# Fitting a minibinder to a Jeotgalibacillus sporulation protein

The site on this sporulation protein from Jeotgalibacillus mixes aromatic rings and methionine with acidic and basic side chains. A binder has to cover the greasy surfaces without cutting charged groups off from water or a polar partner.

Target sequence: MKKMMLTAISILFLTGCAAFEQTGPVHVKIHDSENGTVKEVAQRIEDTKELYDSVVVAADSTLVVSYKVKHMNRFQMKSIEKKMKSWLTEKYPEKEIVLSSDYKIFMELYAFSDKWQTGELNEQEAMDEIEKIIKLKKEMT

Starting minibinder, 63 residues: QSKEDLFKRLDKHEKKALKVKSERVRKIYQKIIEEQREDVKKVKSEEEYKEQLKMIESLNPDV

Predicted structure:
């Protein structure tokens, strides 16, 4: 009885620690033949002091970029987005750029990445999910 | 309105987040809600309130 209680307490503590997972950066590549694209974009976001966290998805010729703006910099969201889009467009002129700092889009991309990483989606289903998220972003603007 | 209205809206979103099946995704949504609460605590102007309301209204877990 006492040994079983101590074991249960230890398991609960370990489970609690393991259940605390950090968000981004998350990198997803589907059909993208260019190595390092998603890593370069994620690194650019990490090097931008006003930003934290990211989900970056490269699928065919589309690059979907989501990040969070630090609380103290929320008044700069439009300026930051403009600069980031300019950098992305110049760096990857052949790609369709979808860029968002909206928490809803971040969560949807994260949820997508979780399904992809666990093998829940095949490639066509993954492309369909990405298109739904792009449509959502357009409807929110 | 008031910050209390914004907190109430976030509480409602958090209740919806409990229905998210994936534990990893559920925790991310809960973390996003907590981050939004920190933003609401810092609201000092009507313009800031309106911006927070817009962001909160867009935040909805579809599960």

All structures and outcomes here are model predictions, untested by experiment. Each variant is built on the best design so far, called the template, and its edits carry forward only if it improves on that template.

## 1. K31H

Binder K31, on helix 2, grazes target T23. Placed in the template, K31H shifts predicted binding unfavorably. The variant has no reliable modelled pose, and so faint a contact does not explain the loss.

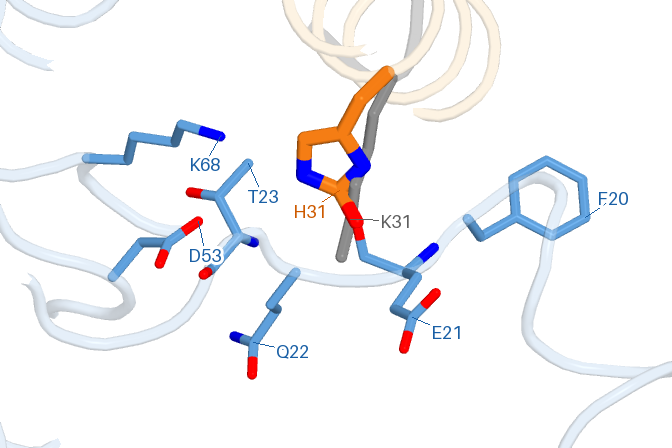
K31H, with the old side chain gray, the new one orange, and target residues including T23, D53 and K68 blue. Dashes in these pictures mark polar contacts in a single prediction; only those that persist from model to model count as bonds in the text.

## 2. E35L+L59K

Binder E35, on helix 2, hydrogen-bonds to target Y52 and forms a salt bridge with K68, while L59 on helix 3 rests against target Y103. Checked in silico, the pair looks like a downgrade. The binding geometry is uncertain. Removing a charge pair or adding charge at a hydrophobic contact could each be responsible.

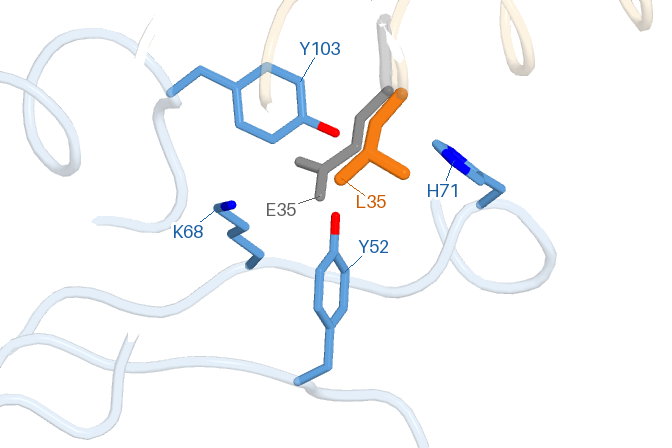
E35L laid onto the template's pose, near target Y52 and K68.

## 3. E38L+D39Q

Both helix 2 residues touch target H71, and D39 also hydrogen-bonds to it and pairs with target R74. For this binder, E38L+D39Q is predicted to hinder binding. No dependable pose emerges. Disturbed polar contacts may be the cause, but neither edit can be singled out.

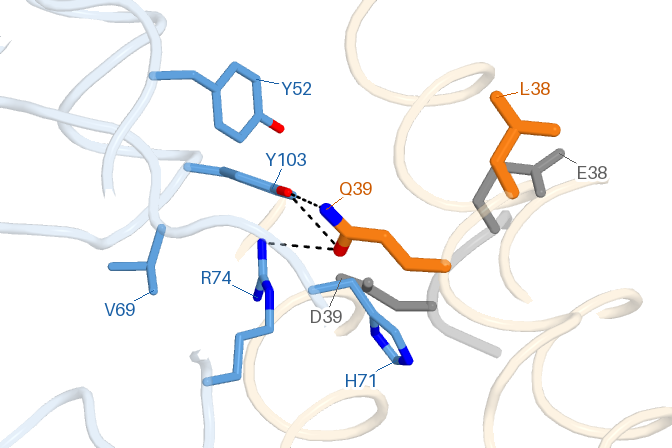
E38L+D39Q beside target H71 and R74.

## 4. E23K

Binder E23, early in helix 2, has no lasting contact with the target. With E23K included, the binder is expected to track the template closely. The lysine finds no partner either, which may explain why the charge reversal is tolerated. Binder K31 settles against target T23, but the edit is not kept.

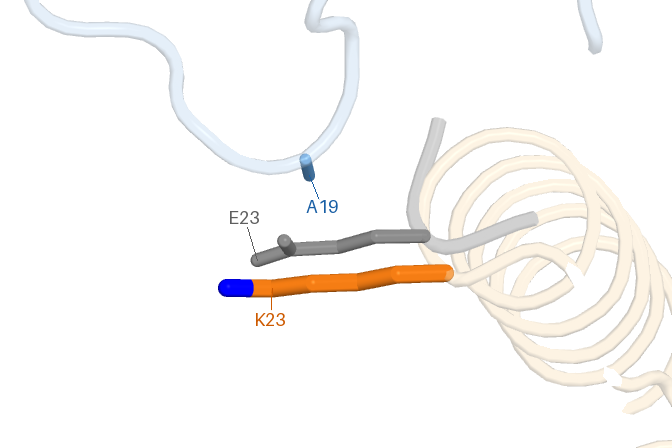
E23K with target A19.

## 5. V25S

Binder V25, on helix 2, nestles against target A111 and D114. In the model, the binder bearing V25S sticks less well than the template. Its placement is unresolved, but the smaller, polar serine probably gives up useful packing.

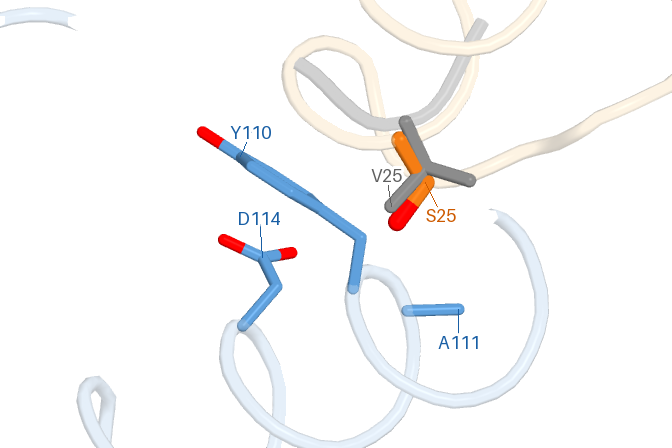
V25S near target Y110, A111 and D114.

## 6. R24Y+I32Y

On helix 2, R24 hydrogen-bonds to target Y110 and pairs with D114, while I32 lies against target Y103 and M107. Predicted affinity for this variant is lower than the template's. There is no trustworthy pose to distinguish a lost salt bridge from crowding by a bulky ring.

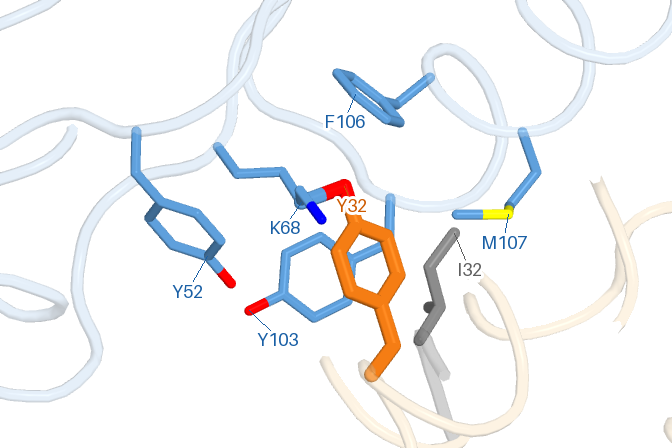
I32Y near target Y103, F106 and M107.

## 7. E48I

Binder E48, on helix 3, just brushes target F75. Introducing E48I moves computed binding in an unfavorable direction. The complex is poorly defined, leaving the cause open. A nearby aromatic ring is evidently no guarantee that a hydrophobic side chain will suit.

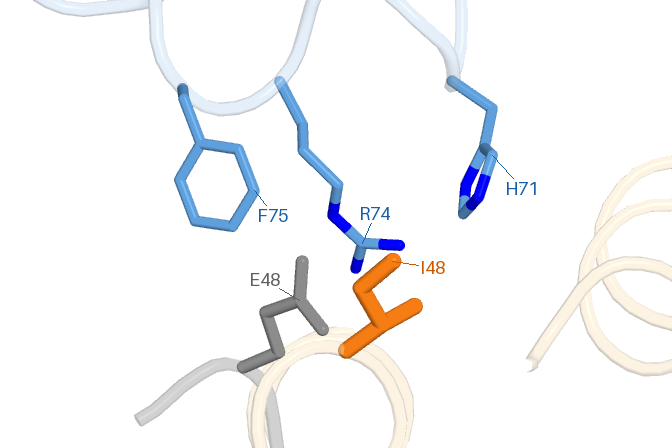
E48I near target H71, R74 and F75.

## 8. I28Q

Binder I28, on helix 2, contacts target T23 and Y110. In silico, I28Q looks like an upgrade, and it joins the template. Glutamine lies against target F106, M107 and Y110, although binder N60 loses a backbone hydrogen bond to target K104. Its unbranched stem may fit this patch better, with an amide tip suited to the polar rim.

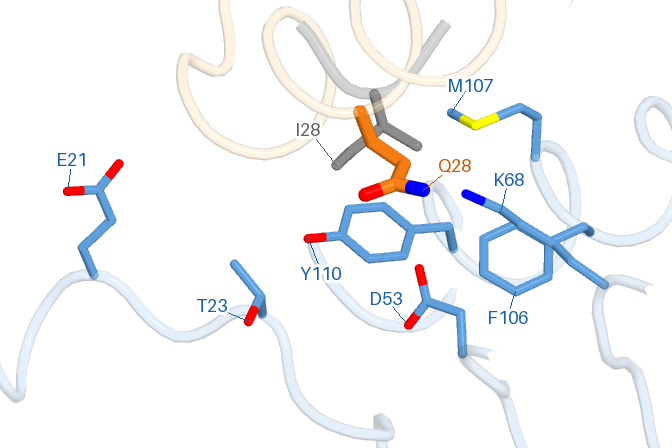
I28Q among target T23, D53, F106, M107 and Y110.

## 9. V25F

Binder V25 still meets target A111 and D114. V25F hinders binding in the prediction. The ring touches target M107 and A111, while binder Q28 loses target M107 and binder L59 loses target K104. Taken with the serine result, this suggests a space suited to a compact hydrophobic group.

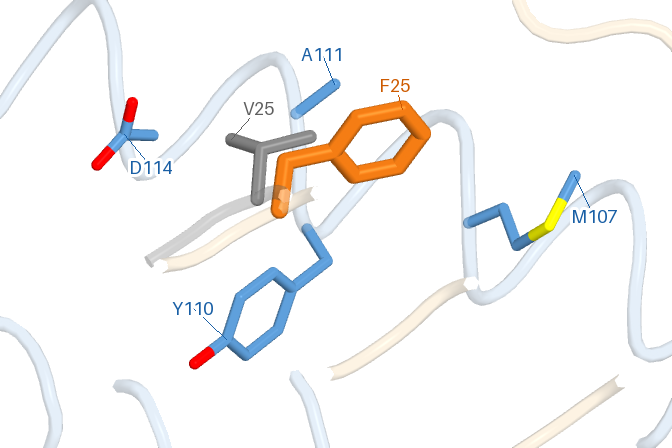
V25F beside target M107, A111 and D114.

## 10. Q28L

Binder Q28 sits against target F106, M107 and Y110. With Q28L, the binder is expected to fall far short of the template. The model cannot place it reliably. Since both leucine and isoleucine trail glutamine, the polar tip probably matters.

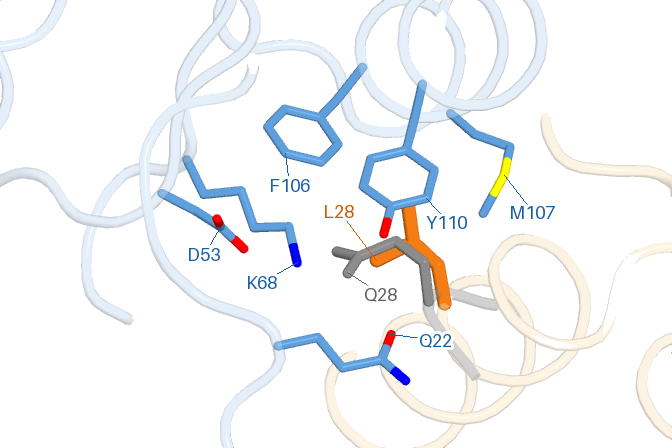
Q28L near target D53, F106, M107 and Y110.

## 11. E35K

Binder E35 retains its hydrogen bond to target Y52 and its salt bridge to K68. The binder bearing E35K is predicted to hold on less well than the template. Lysine still touches Y52 but makes neither polar link, and plausibly repels K68. Binder D39 also loses its bridge to target R74, and new contacts between binder R24 and target Y110 do not compensate.

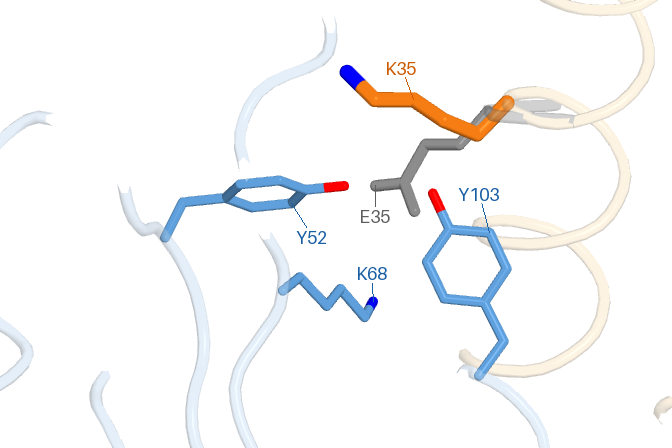
E35K beside target Y52, K68 and Y103.

## 12. Q28K+E35K

Lysines replace both Q28, which touches target F106, M107 and Y110, and E35, the partner of target Y52 and K68. Computed affinity is far lower than the template's, and no clear pose forms. E35K alone costs less, so Q28K appears to add harm, perhaps by pressing a charge against hydrophobic surface.

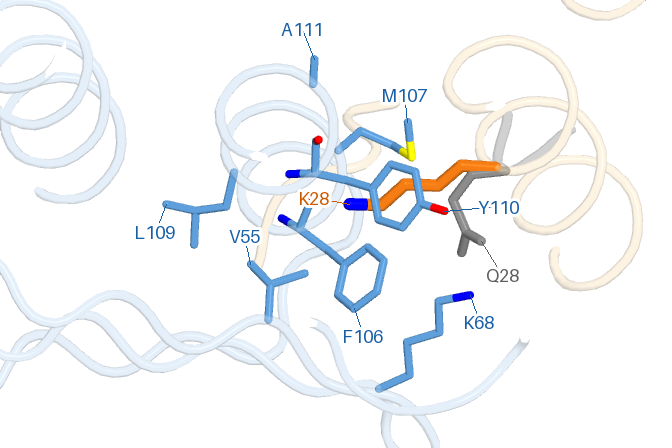
Q28K laid onto the template's pose, near target K68, F106, M107 and Y110.

## 13. D39N

Binder D39 hydrogen-bonds to target H71 and pairs with R74. Placed in the template, D39N shifts predicted binding favorably and is carried forward. Asparagine keeps only the packing against H71, but binder E48 and E51 now form salt bridges to target R74. Neutralizing position 39 may free that arginine for helix 3, outweighing the lost contacts of binder K42 and L59 with target H71 and K104, respectively.

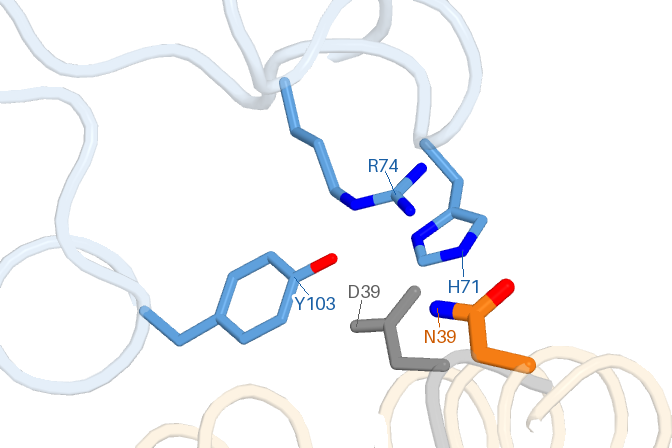
D39N near target H71, R74 and Y103.

## 14. K27E

Binder K27, on helix 2, skims target E21. Checked computationally, K27E looks like a wash, so the template keeps its lysine. Glutamate makes no persistent contact, suggesting that this position is peripheral.

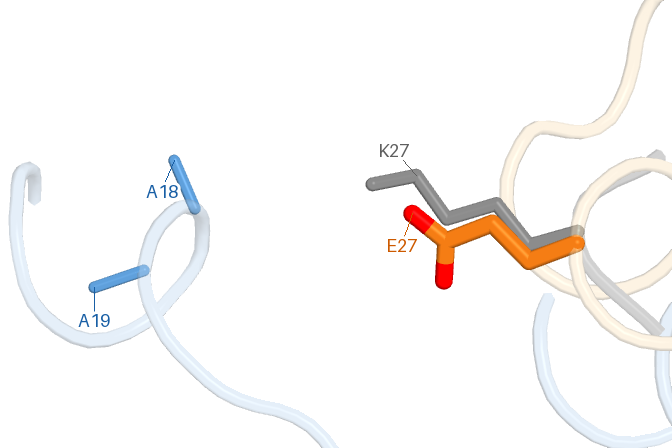
K27E with target A18 and A19.

## 15. E35F

Binder E35 continues to engage target Y52 and K68. For this binder, E35F severely hinders modelled binding. No convincing arrangement is found. Phenylalanine can supply neither the hydrogen bond nor the charge, which likely accounts for the loss.

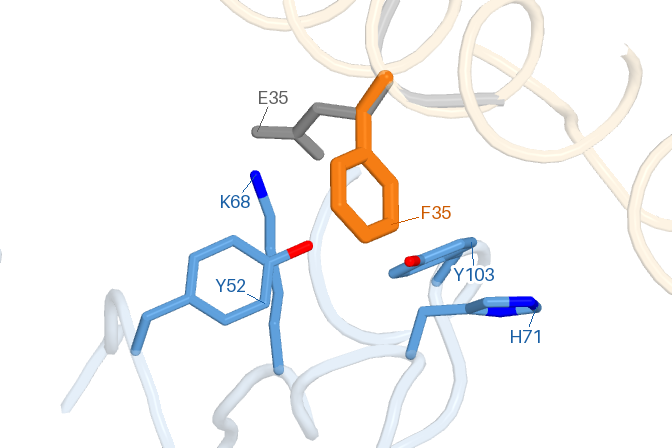
E35F laid onto the template's pose, near target Y52 and K68.

## 16. I32T+Q36R

Binder I32 touches target K68, Y103 and M107, and Q36, a helical turn along, also meets Y103. With both edits included, the binder is expected to underperform the template by a wide margin. Its pose is uncertain. Threonine may cover too little hydrophobic surface, or arginine may sit poorly near basic target residues.

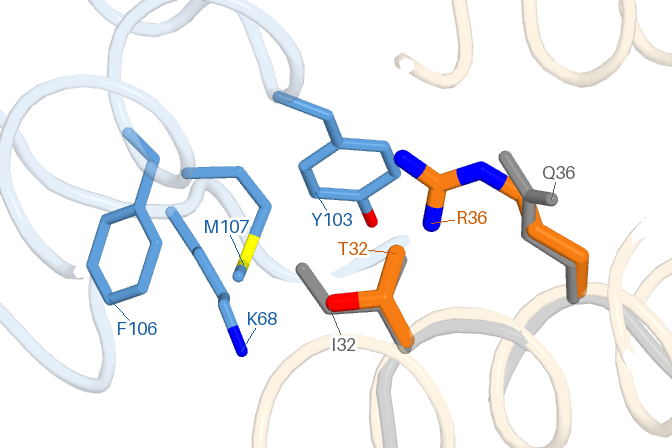
I32T+Q36R laid onto the template's pose, near target K68, Y103 and M107.

## 17. H13Y+E34K

Neither H13 on helix 1 nor E34 on helix 2 holds a regular contact with the target. The binder bearing both edits is predicted to stick far better, and it becomes the template.

The new side chains make no stable target contact either. Elsewhere, binder Q36 gains a hydrogen bond to target Y103, and binder E47 and E48 settle onto target F75. Binder E51 loses its bridge to target R74, and L59 leaves target M107. The helices may have adjusted, but the contacts do not show why, or which edit matters.

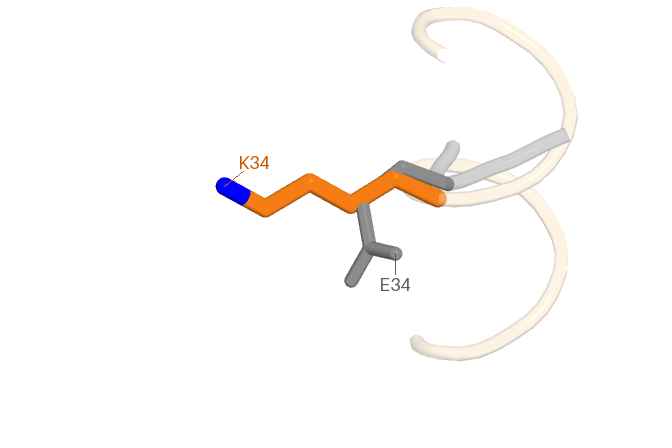
E34K, with no target residue close enough to draw.

## 18. E35K

In this template, binder E35 keeps just its hydrogen bond to target Y52. Predicted affinity with E35K is far lower. The binder adopts a different pose, in which K35 pairs with target D114 and E120. These new salt bridges apparently cannot replace the original interface.

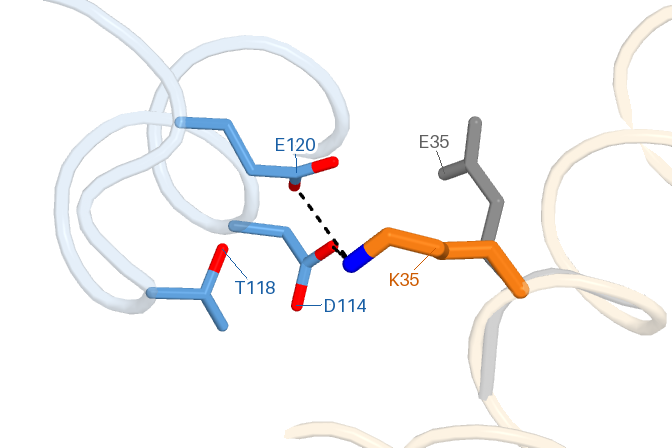
E35K with the old binder laid onto the new pose, near target D114, T118 and E120.

## What the target wants

The best design carries H13Y+I28Q+E34K+D39N and is predicted to bind far better than the start, with a confidently modelled interface.

Final sequence: QSKEDLFKRLDKYEKKALKVKSERVRKQYQKIIKEQRENVKKVKSEEEYKEQLKMIESLNPDV

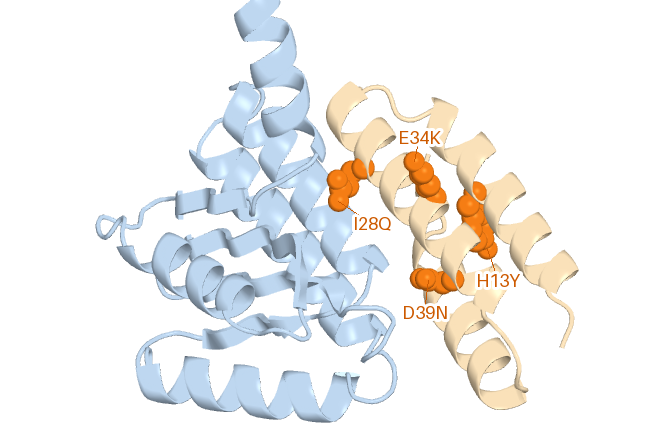
The final complex, with the target pale blue, the binder pale orange and side chains that differ from the start as orange spheres.

The predictions favor an interface carried by helix 2. Its hydrophobic part uses a compact V25 against target A111, Y29 against target M107, and an aliphatic I32 against target Y103 and M107. Neutral amides suit positions 28, 36 and 39, which in the final model hydrogen-bond to target D53, Y103 and H71, respectively. Position 35 favors glutamate facing target Y52, while binder S22 and R24 offer a hydrogen bond and a positive charge to target D114.

Helix 3 adds E47, E48 and E51 around target R74 and F75, with hydrophobic M55 and L59 on target Y103. Away from the interface, the predictions favor keeping binder Y13 and K34 together.

They disfavor serine or phenylalanine at binder position 25, branched hydrophobic residues at 28, histidine at 31, lysine or phenylalanine at 35, and isoleucine at 48. Even beside this target's aromatic rings, trading a polar side chain for a greasy one tends to weaken predicted binding.